The target was zinc dependent phospholipase C from Peptostreptococcus, possibly a single domain of it: MMMKTHIIIANSLIEHTDSNKRFLIDDKNFIYGNVKPDIISKYKLKKHYMDESYEMILKKIDFLKRLDLDKMEKIFTKKEFSQEIGVICHFLADFFCVAHSERWEFKHSMIIHIKYEKGLTKVAEDFNIKNNRIQYLDDINSFIETLYGEYKTNGNFEVNDLKFSTYICNTVTNYILENILNNTIKSHSVA

The starting design was a 90-residue minibinder: SLREERRYLRQVEKMYRRMSRLKRTVERELRKVDEDGGDSDETREIREELEDLLIYVEYELEELEVAIDFLKAVIAAEAADDDDDDDDDN

This is the structural model for those sequences.
């Protein structure tokens, strides 16, 4: 997925995140997190850059969602936290992109891959799908696996990629932020 | 860190300059093919290869421009957040 497409998806999330959660996110650093993995990896700017696997992303989600506000402020600046959320969104968006998930074996199809990604960016510029239903989730792993199953059955075209990528990024971000706020409430209520 | 982002910016800008030179070379070779061109299968294959290379180069330049813009923005924001001096002991 092109960096421009990641930026469009990131801006869509910023526009649709409730103000009671949005105060935890710095917009520019969140958007930078959405493109940073491509910048570092694609141009080999860091010798020891680790490959971000699906399991590593799940561990990052689990770690972040277990924080409360007190722990979060000890571990992260707001900018650092916003970049971490952006990195998670970057990899989830690529996971729900047909050019990345199904075309790894087509080496001589580089031009077809480029044309698809350029077309995806053009569709994304006109794309205005609102995620009307952000729900509280108990089991993020089961949710992502079920959603990926639906994605694979719905056919391969640009609107499908954008629909699922936007939905997963928005849902996971809200899942993390809602859990942090709930953990903070429980921490102050039980004591 | 600010030092790392400045280093990344320099390396990405170097890549941009290299790719820009390659674009100009590919465009020049395409003009030669169009000026001298017959409709032979050989000429058609050369044109197609150059056109594919141009598509790749233009794609890379678009991505490099985004990377440069974001690295510059991050550097500017981090520089503004520093009070005065990070004392440079050198």
């Amino acid at each position: 997925m092109m960096m421009k497409t990641h930026i469009i998806i990131a801006n869509s999330l910023i526009e649709h995140t409730d103000s009671n959660k949005r105060f935890l996110i710095d917009d520019k650093n969140f958007i930078y997190g959405n493109v940073k993995p491509d910048i570092i990896s694609k141009y080999k700017l860091k010798k020891h850059y680790m490959d971000e696997s699906y399991e590593m992303i799940l561990k990052k989600i689990d770690f972040l969602k277990r924080l409360d506000l007190d722990k979060m402020e000890k571990i992260f600046t707001k900018k650092e936290f916003s970049q971490e959320i952006g990195v998670i969104c970057h990899f989830l968006a690529d996971f729900f992109c047909v050019a990345h998930s199904e075309r790894w074996e087509f080496k001589h199809s580089m031009i077809i891959h480029i044309k698809y990604e350029k077309g995806l960016t053009k569709v994304a510029e006109d794309f205005n799908i609102k995620n009307n239903r952000i729900q509280y989730l108990d089991d993020i792993n089961s949710f992502i696996e079920t959603l990926y199953g639906e994605y694979k059955t719905n056919g391969n075209f640009e609107v499908n990629d954008l629909k699922f990528s936007t939905y997963i990024c928005n849902t996971v971000t809200n899942y993390i932020l809602e859990n942090i706020l709930n953990n903070t409430i429980k921490s102050h209520s039980v004591a | 860190s600010l030092r790392e982002e400045r280093r990344y910016l320099r390396q990405v800008e170097k890549m941009y300059r290299r790719m820009s030179r390659l674009k100009r070379t590919v465009e020049r070779e395409l003009r030669k093919v169009d000026e001298d061109g017959g409709d032979s299968d050989e000429t058609r294959e050369i044109r197609e290869e150059l056109e594919d290379l141009l598509i790749y180069v233009e794609y890379e330049l678009e991505e490099l421009e985004v990377a440069i813009d974001f690295l510059k923005a991050v550097i500017a924001a981090e520089a503004a957040d520093d009070d005065d001096d990070d004392d440079d002991d050198n």

The site was mostly helical, with hydrophobic side chains such as the target's Met3, Tyr32, Ile39 and Ile114 set among lysines. The binder's second helix made most of the contacts. All structures were computed, so every effect on binding should be read as a prediction.

## Trial 1

In D52W/Y59N, the binder's original Asp52 had rested on target Ile111, while Tyr59 had packed against target Met2, Ile114 and Lys118 and hydrogen-bonded to Glu117. The predicted effect was to reduce binding, so the starting design remained the running best.

Trp52 still touched Ile111, but Asn59 lost Met2 and Glu117. Asparagine probably lacked the reach and surface of tyrosine, although the tryptophan may also have contributed.

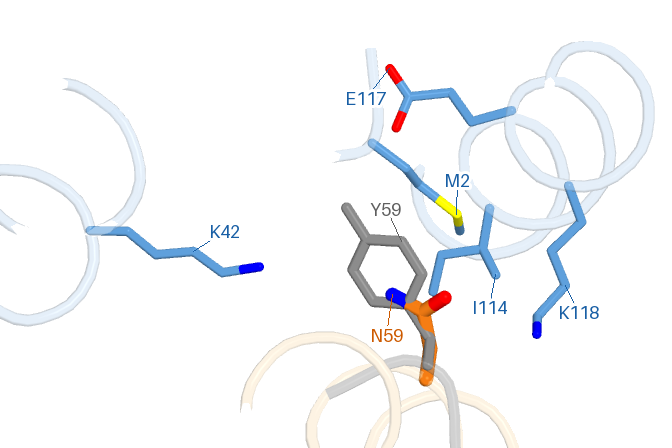
Y59N near target Met2, Ile114, Glu117 and Lys118, with the old side chain gray, the new one orange and target residues blue. In every panel, a dashed line is a polar contact in that particular model; the discussion ignores those that don't recur across predictions.

## Trial 2

E62D/E63S shortened two binder glutamates. Glu62 had formed a salt bridge with target Lys118. Glu63 had packed on target Met2 and Met3, hydrogen-bonded to the Met3 backbone and paired with Lys42. Built from the running best, the variant was predicted to be the weaker binder and was set aside.

Asp62 made no lasting contact, and Ser63 only grazed Met3. Since aspartate preserved the charge at position 62, length apparently mattered in this pair.

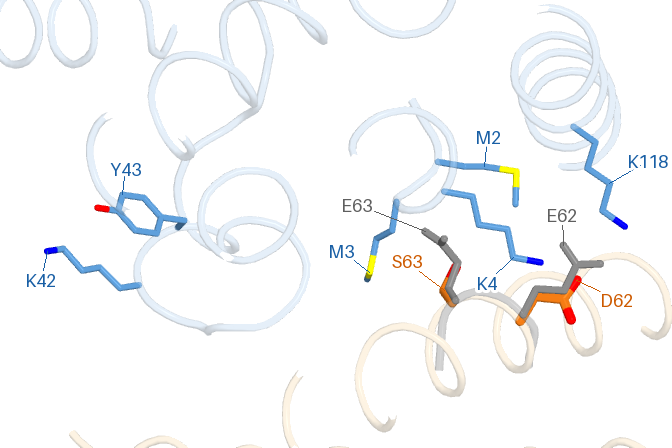
E62D and E63S near target Met2, Met3, Lys42 and Lys118.

## Trial 3

E5D/V12Q/Y56F/F70V altered both helices. Binder Glu5 had brushed target Tyr32, Val12 had met Tyr43 and Leu45, Tyr56 had met Met110 and Ile114, and Phe70 had covered Ile7, Ile31, Tyr32 and Val35. The predicted strength of binding grew greatly, and this variant became the running best.

Asp5 packed against Tyr32 and hydrogen-bonded to it, Gln12 lay on Ile39, and Phe56 kept its partners. Val70 retained only Tyr32 and Val35, while binder Leu71 gained Tyr32. Removing the bulky ring may have let the helices settle closer, but no single replacement could be credited.

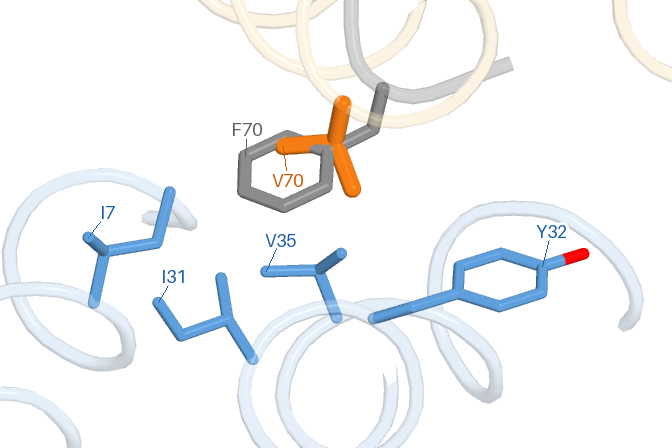
F70V near target Ile7, Ile31, Tyr32 and Val35.

## Trial 4

D5E/E62R/V66A/L71A replaced four contacting residues. In the running best, Asp5 had bonded to target Tyr32, Glu62 had touched Met2, Val66 had touched Met3, and Leu71 had spanned Tyr32 and Ile39. The modeled association deteriorated sharply, and the variant was dropped.

It could not be placed reliably on the target, so its contacts were unknown. Plausibly, the alanines removed hydrophobic packing while arginine brought positive charge near target Lys4 and Lys118.

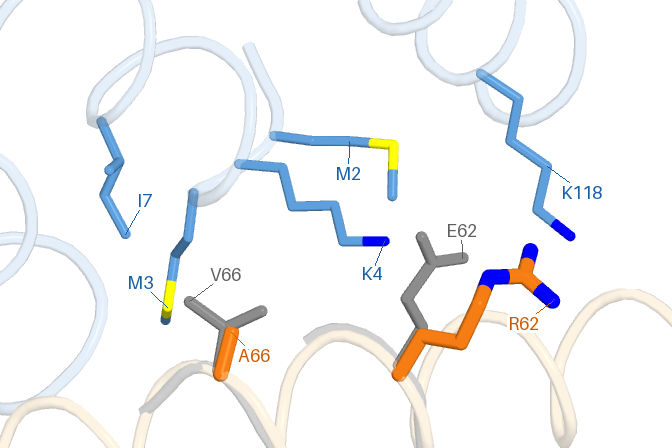
E62R and V66A, laid onto the earlier design's pose, near target Met2, Met3, Lys4 and Lys118.

## Trial 5

In I46R/V66T, the binder's Ile46 had made no regular target contact, and Val66 had packed on target Met3. With both installed, the design was predicted to be a superior binder and became the running best.

Arg46 stayed off the target, Thr66 kept Met3, and binder Glu62 gained packing against target Lys4. Threonine preserves valine's branched shape while adding a hydroxyl, which may suit a spot beside a lysine. An indirect effect of Arg46 remained possible.

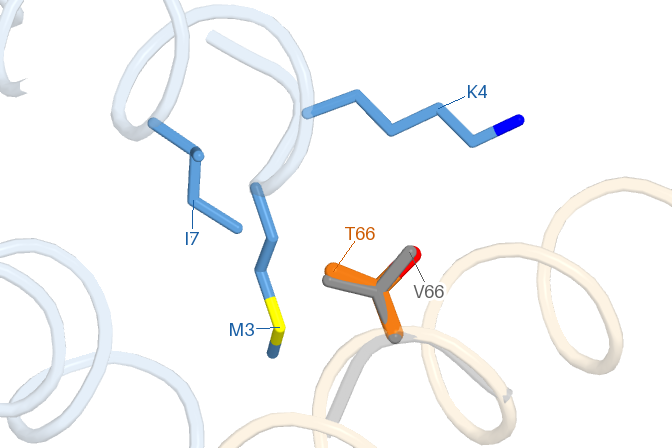
V66T near target Met3, Lys4 and Ile7.

## Trial 6

Y8F/E63K/A67Y/L71V came next. Binder Tyr8 had touched target Ile40, Ala67 had sat against Met3 and Ile39, and Leu71 against Tyr32 and Ile39. Glu63 had held Met2 and Met3, though close to the like-charged Asp38. The model suggested far lower affinity, and the variant was discarded.

Phe8 added Ile39, and Tyr67 hydrogen-bonded to Tyr32. However, Lys63 lost Met2 and the Met3 backbone bond, and Val71 lost Ile39. Further along, binder Phe56 left Ile114 and Tyr59 left Lys118. A large ring at position 67 may have wedged the helix out of place, and lysine could not accept a hydrogen bond as glutamate can.

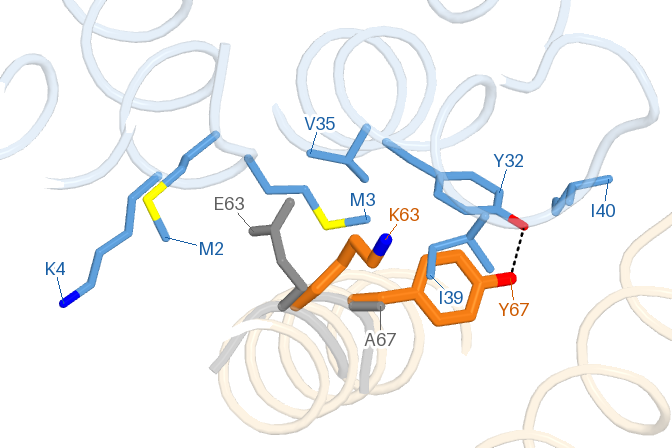
A67Y and E63K near target Met2, Met3, Tyr32 and Ile39.

## Trial 7

Of the binder residues replaced in Q12A/M15Q/E78S/D81N, Gln12 had packed on target Ile39, Met15 had been free, Glu78 had skimmed Lys79, and Asp81 had formed a salt bridge with it. The replacements left predicted binding much as it was and were not kept.

Ala12 only brushed Tyr43, Gln15 stayed free, and Ser78 and Asn81 grazed Lys79. The lost salt bridge was probably worth little, as is common for exposed charge pairs.

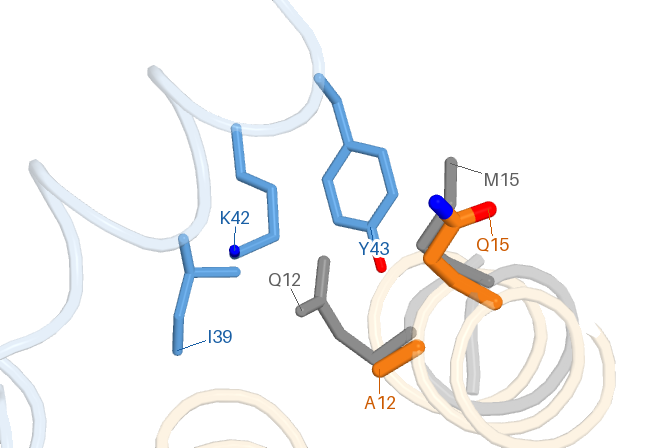
Q12A and M15Q near target Ile39, Lys42 and Tyr43.

## Trial 8

E35A/D86L removed two binder acids, neither in steady contact with the target. The variant was predicted to bind neither more strongly nor more weakly, and the running best stood.

Ala35 and Leu86 also found no partners, which likely explained the indifference.

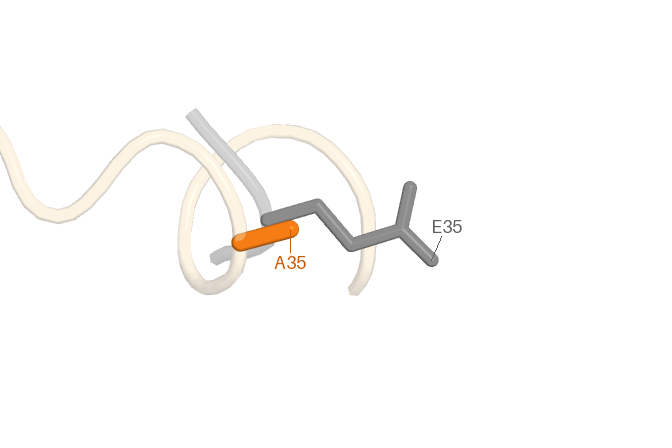
E35A, with no target residue close enough to be drawn.

## Trial 9

In M15L/L64Y/D69S/I75V, only the binder's Leu64 had reached the target, lightly, at Lys42. The computed strength of binding persisted, and the replacements were not adopted.

None of the new side chains made a lasting contact, even the large Tyr64. These positions appeared to lie outside the binding face.

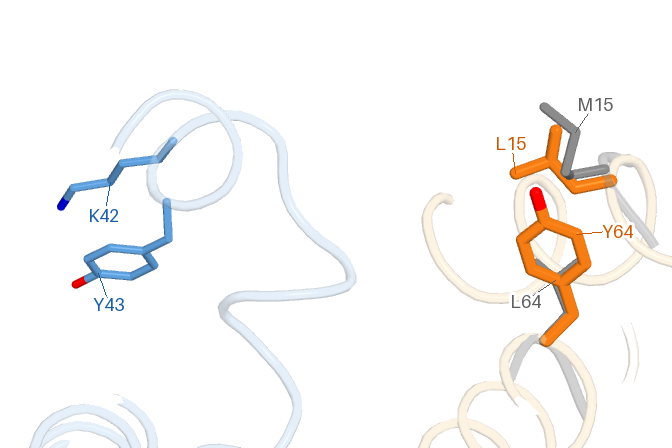
M15L and L64Y near target Lys42 and Tyr43.

## Trial 10

D5W/Q11Y/Q12L/A73Y introduced three aromatic side chains. Binder Asp5 had bonded to target Tyr32, Gln11 had been free, Gln12 had met Ile39, and Ala73 had grazed Lys28. The modeled association seemed to hold, leaving the running best unchanged.

Trp5 kept both packing and a hydrogen bond with Tyr32, Tyr11 reached Tyr43 and Leu45, and Tyr73 lay on Lys28. Meanwhile Leu12 made only glancing contacts, binder Tyr59 lost Lys118, and Glu62 lost its packing and salt bridge with Lys4. Gains and losses may have canceled.

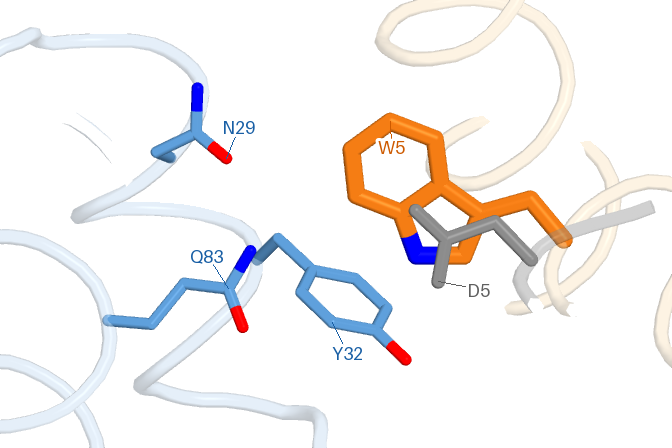
D5W near target Asn29, Tyr32 and Gln83.

## Trial 11

R3P/D86L changed residues near the binder's two ends, neither of which had engaged the target. The result was predicted to be an equivalent binder and was not carried forward.

Pro3 and Leu86 stayed clear of the target. Proline disrupts helices but is often tolerated in the first turn, as it apparently was here.

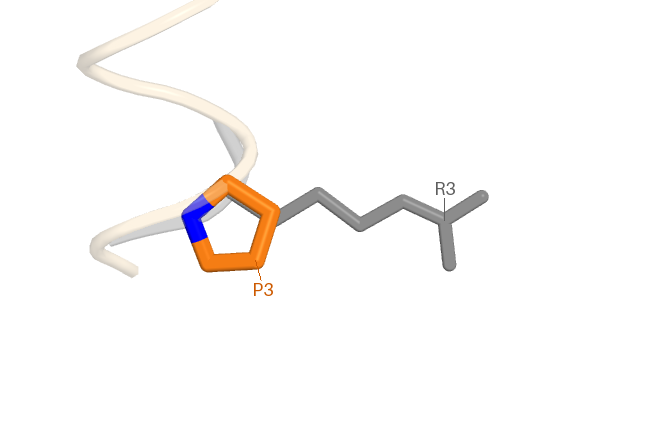
R3P, with no target residue near enough to be shown.

## Trial 12

In V74I/A77D, binder Val74 had packed on target Tyr32, and Ala77 had brushed Lys28 and Lys79. The model left affinity about where it was, so the running best remained.

Ile74 extended to Lys28 and Asn29, and Asp77 formed a salt bridge with Lys79. These additions were perhaps too exposed to water to matter.

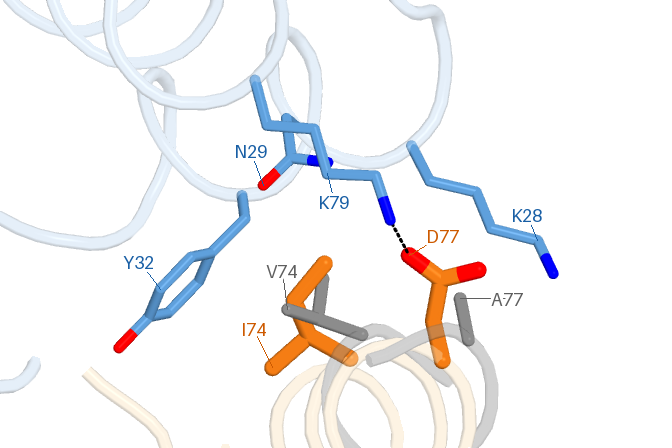
V74I and A77D near target Lys28, Asn29, Tyr32 and Lys79.

## Trial 13

Among the binder positions in E48Q/E60M/A77D/A80R, only Ala77 had touched the target, faintly, at Lys28 and Lys79. Predicted binding was essentially unchanged, and the variant was not kept.

Gln48 and Met60 found no partners. Asp77 again paired with Lys79 but approached target Asp26, while Arg80 approached Lys28. Attraction and repulsion may have balanced, or both may have been weak.

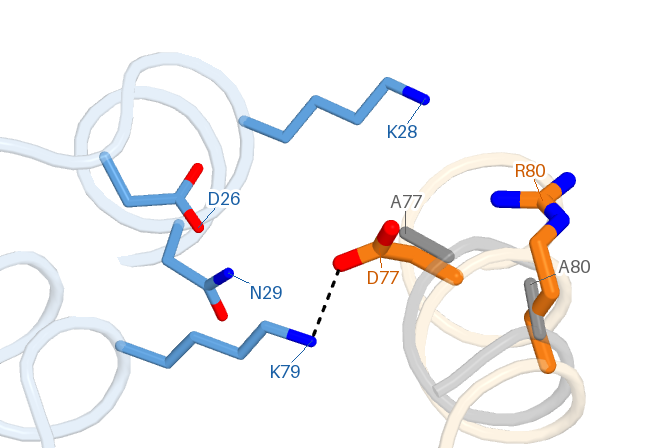
A77D and A80R near target Asp26, Lys28 and Lys79.

## Trial 14

V74I/D88L replaced binder Val74, which had rested on target Tyr32, and Asp88, which had been free. The variant was computed to bind about as strongly as the running best and did not displace it.

Ile74 again added Lys28 and Asn29, while Leu88 stayed off the target. This nearly isolated the isoleucine and suggested that its extra carbon offered little.

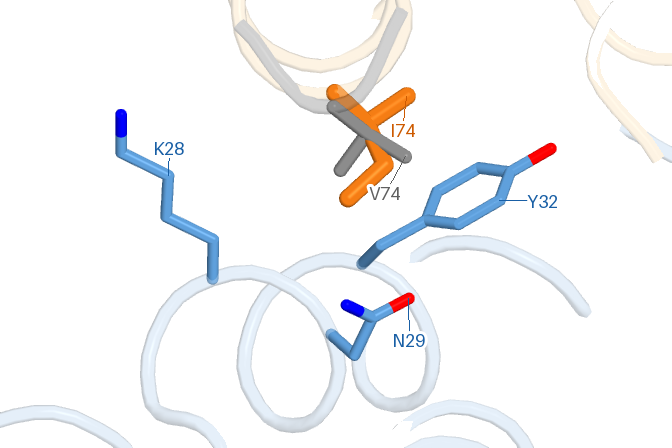
V74I near target Lys28, Asn29 and Tyr32.

## Trial 15

In Y8L/Q11N/V74I/E78G, binder Tyr8 had packed on target Ile40 and Val74 on Tyr32, while Gln11 had been free and Glu78 had skimmed Lys79. The predicted strength of binding held steady, and the running best was retained.

Leu8 switched to Ile39, Ile74 made its wider contacts, and Asn11 and Gly78 only grazed the target. Binder Glu62 lost its packing on Lys4. Position 8 seemed able to exchange one hydrophobic partner for another.

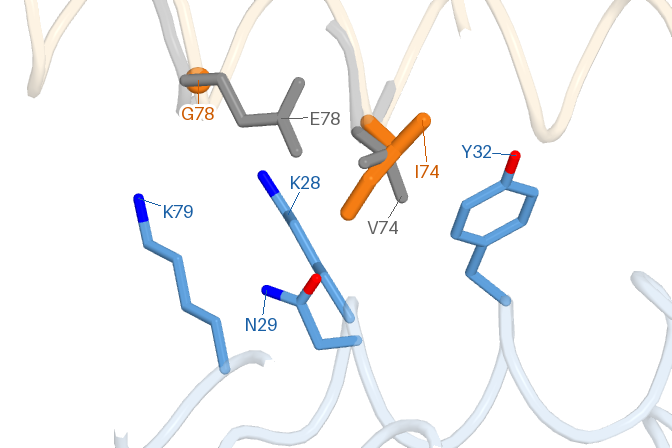
V74I and E78G near target Lys28, Asn29, Tyr32 and Lys79.

## What the predictions favored

The best design came from trial 5 and carried E5D/V12Q/I46R/Y56F/V66T/F70V. It had a confidently modeled interface and was predicted to bind far better than the start.

Its sequence was: SLREDRRYLRQQEKMYRRMSRLKRTVERELRKVDEDGGDSDETRERREELEDLLIFVEYELEELETAIDVLKAVIAAEAADDDDDDDDDN

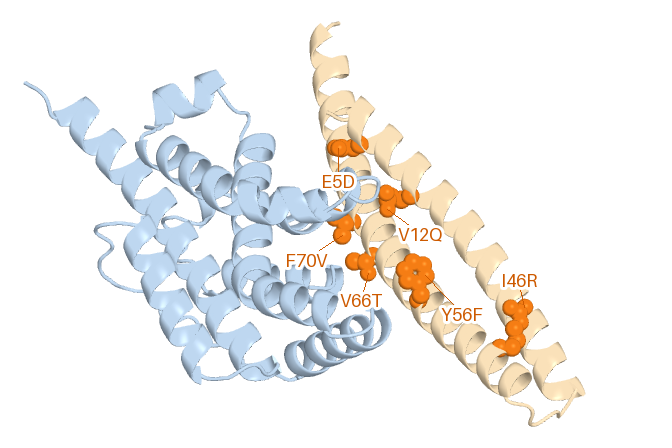
The final complex, with the target pale blue, the binder pale orange and side chains that differ from the start as orange spheres.

The predictions favored an interface carried by the binder's second helix, although grouped replacements left individual contributions uncertain. At one end, aromatic residues at binder positions 56 and 59 covered target Met110, Ile114 and Lys118, with Tyr59 also bonding to Glu117. Glutamates at 62 and 63 reached target Lys4 and the Met3 backbone. Compact residues suited the middle, with Thr66 and Ala67 against target Met3 and Val70 against Tyr32 and Val35. Leucine at 71 bridged target Tyr32 and Ile39, valine or isoleucine served at 74, and either aspartate or tryptophan at 5 could bond to Tyr32.

The predictions disfavored variants that shortened binder residues 59, 62, 63 or 71, put positive charge at 62 or 63, cut 66 to alanine, or placed a bulky ring at 67. Extra contacts around target Lys28 and Lys79 brought no predicted gain.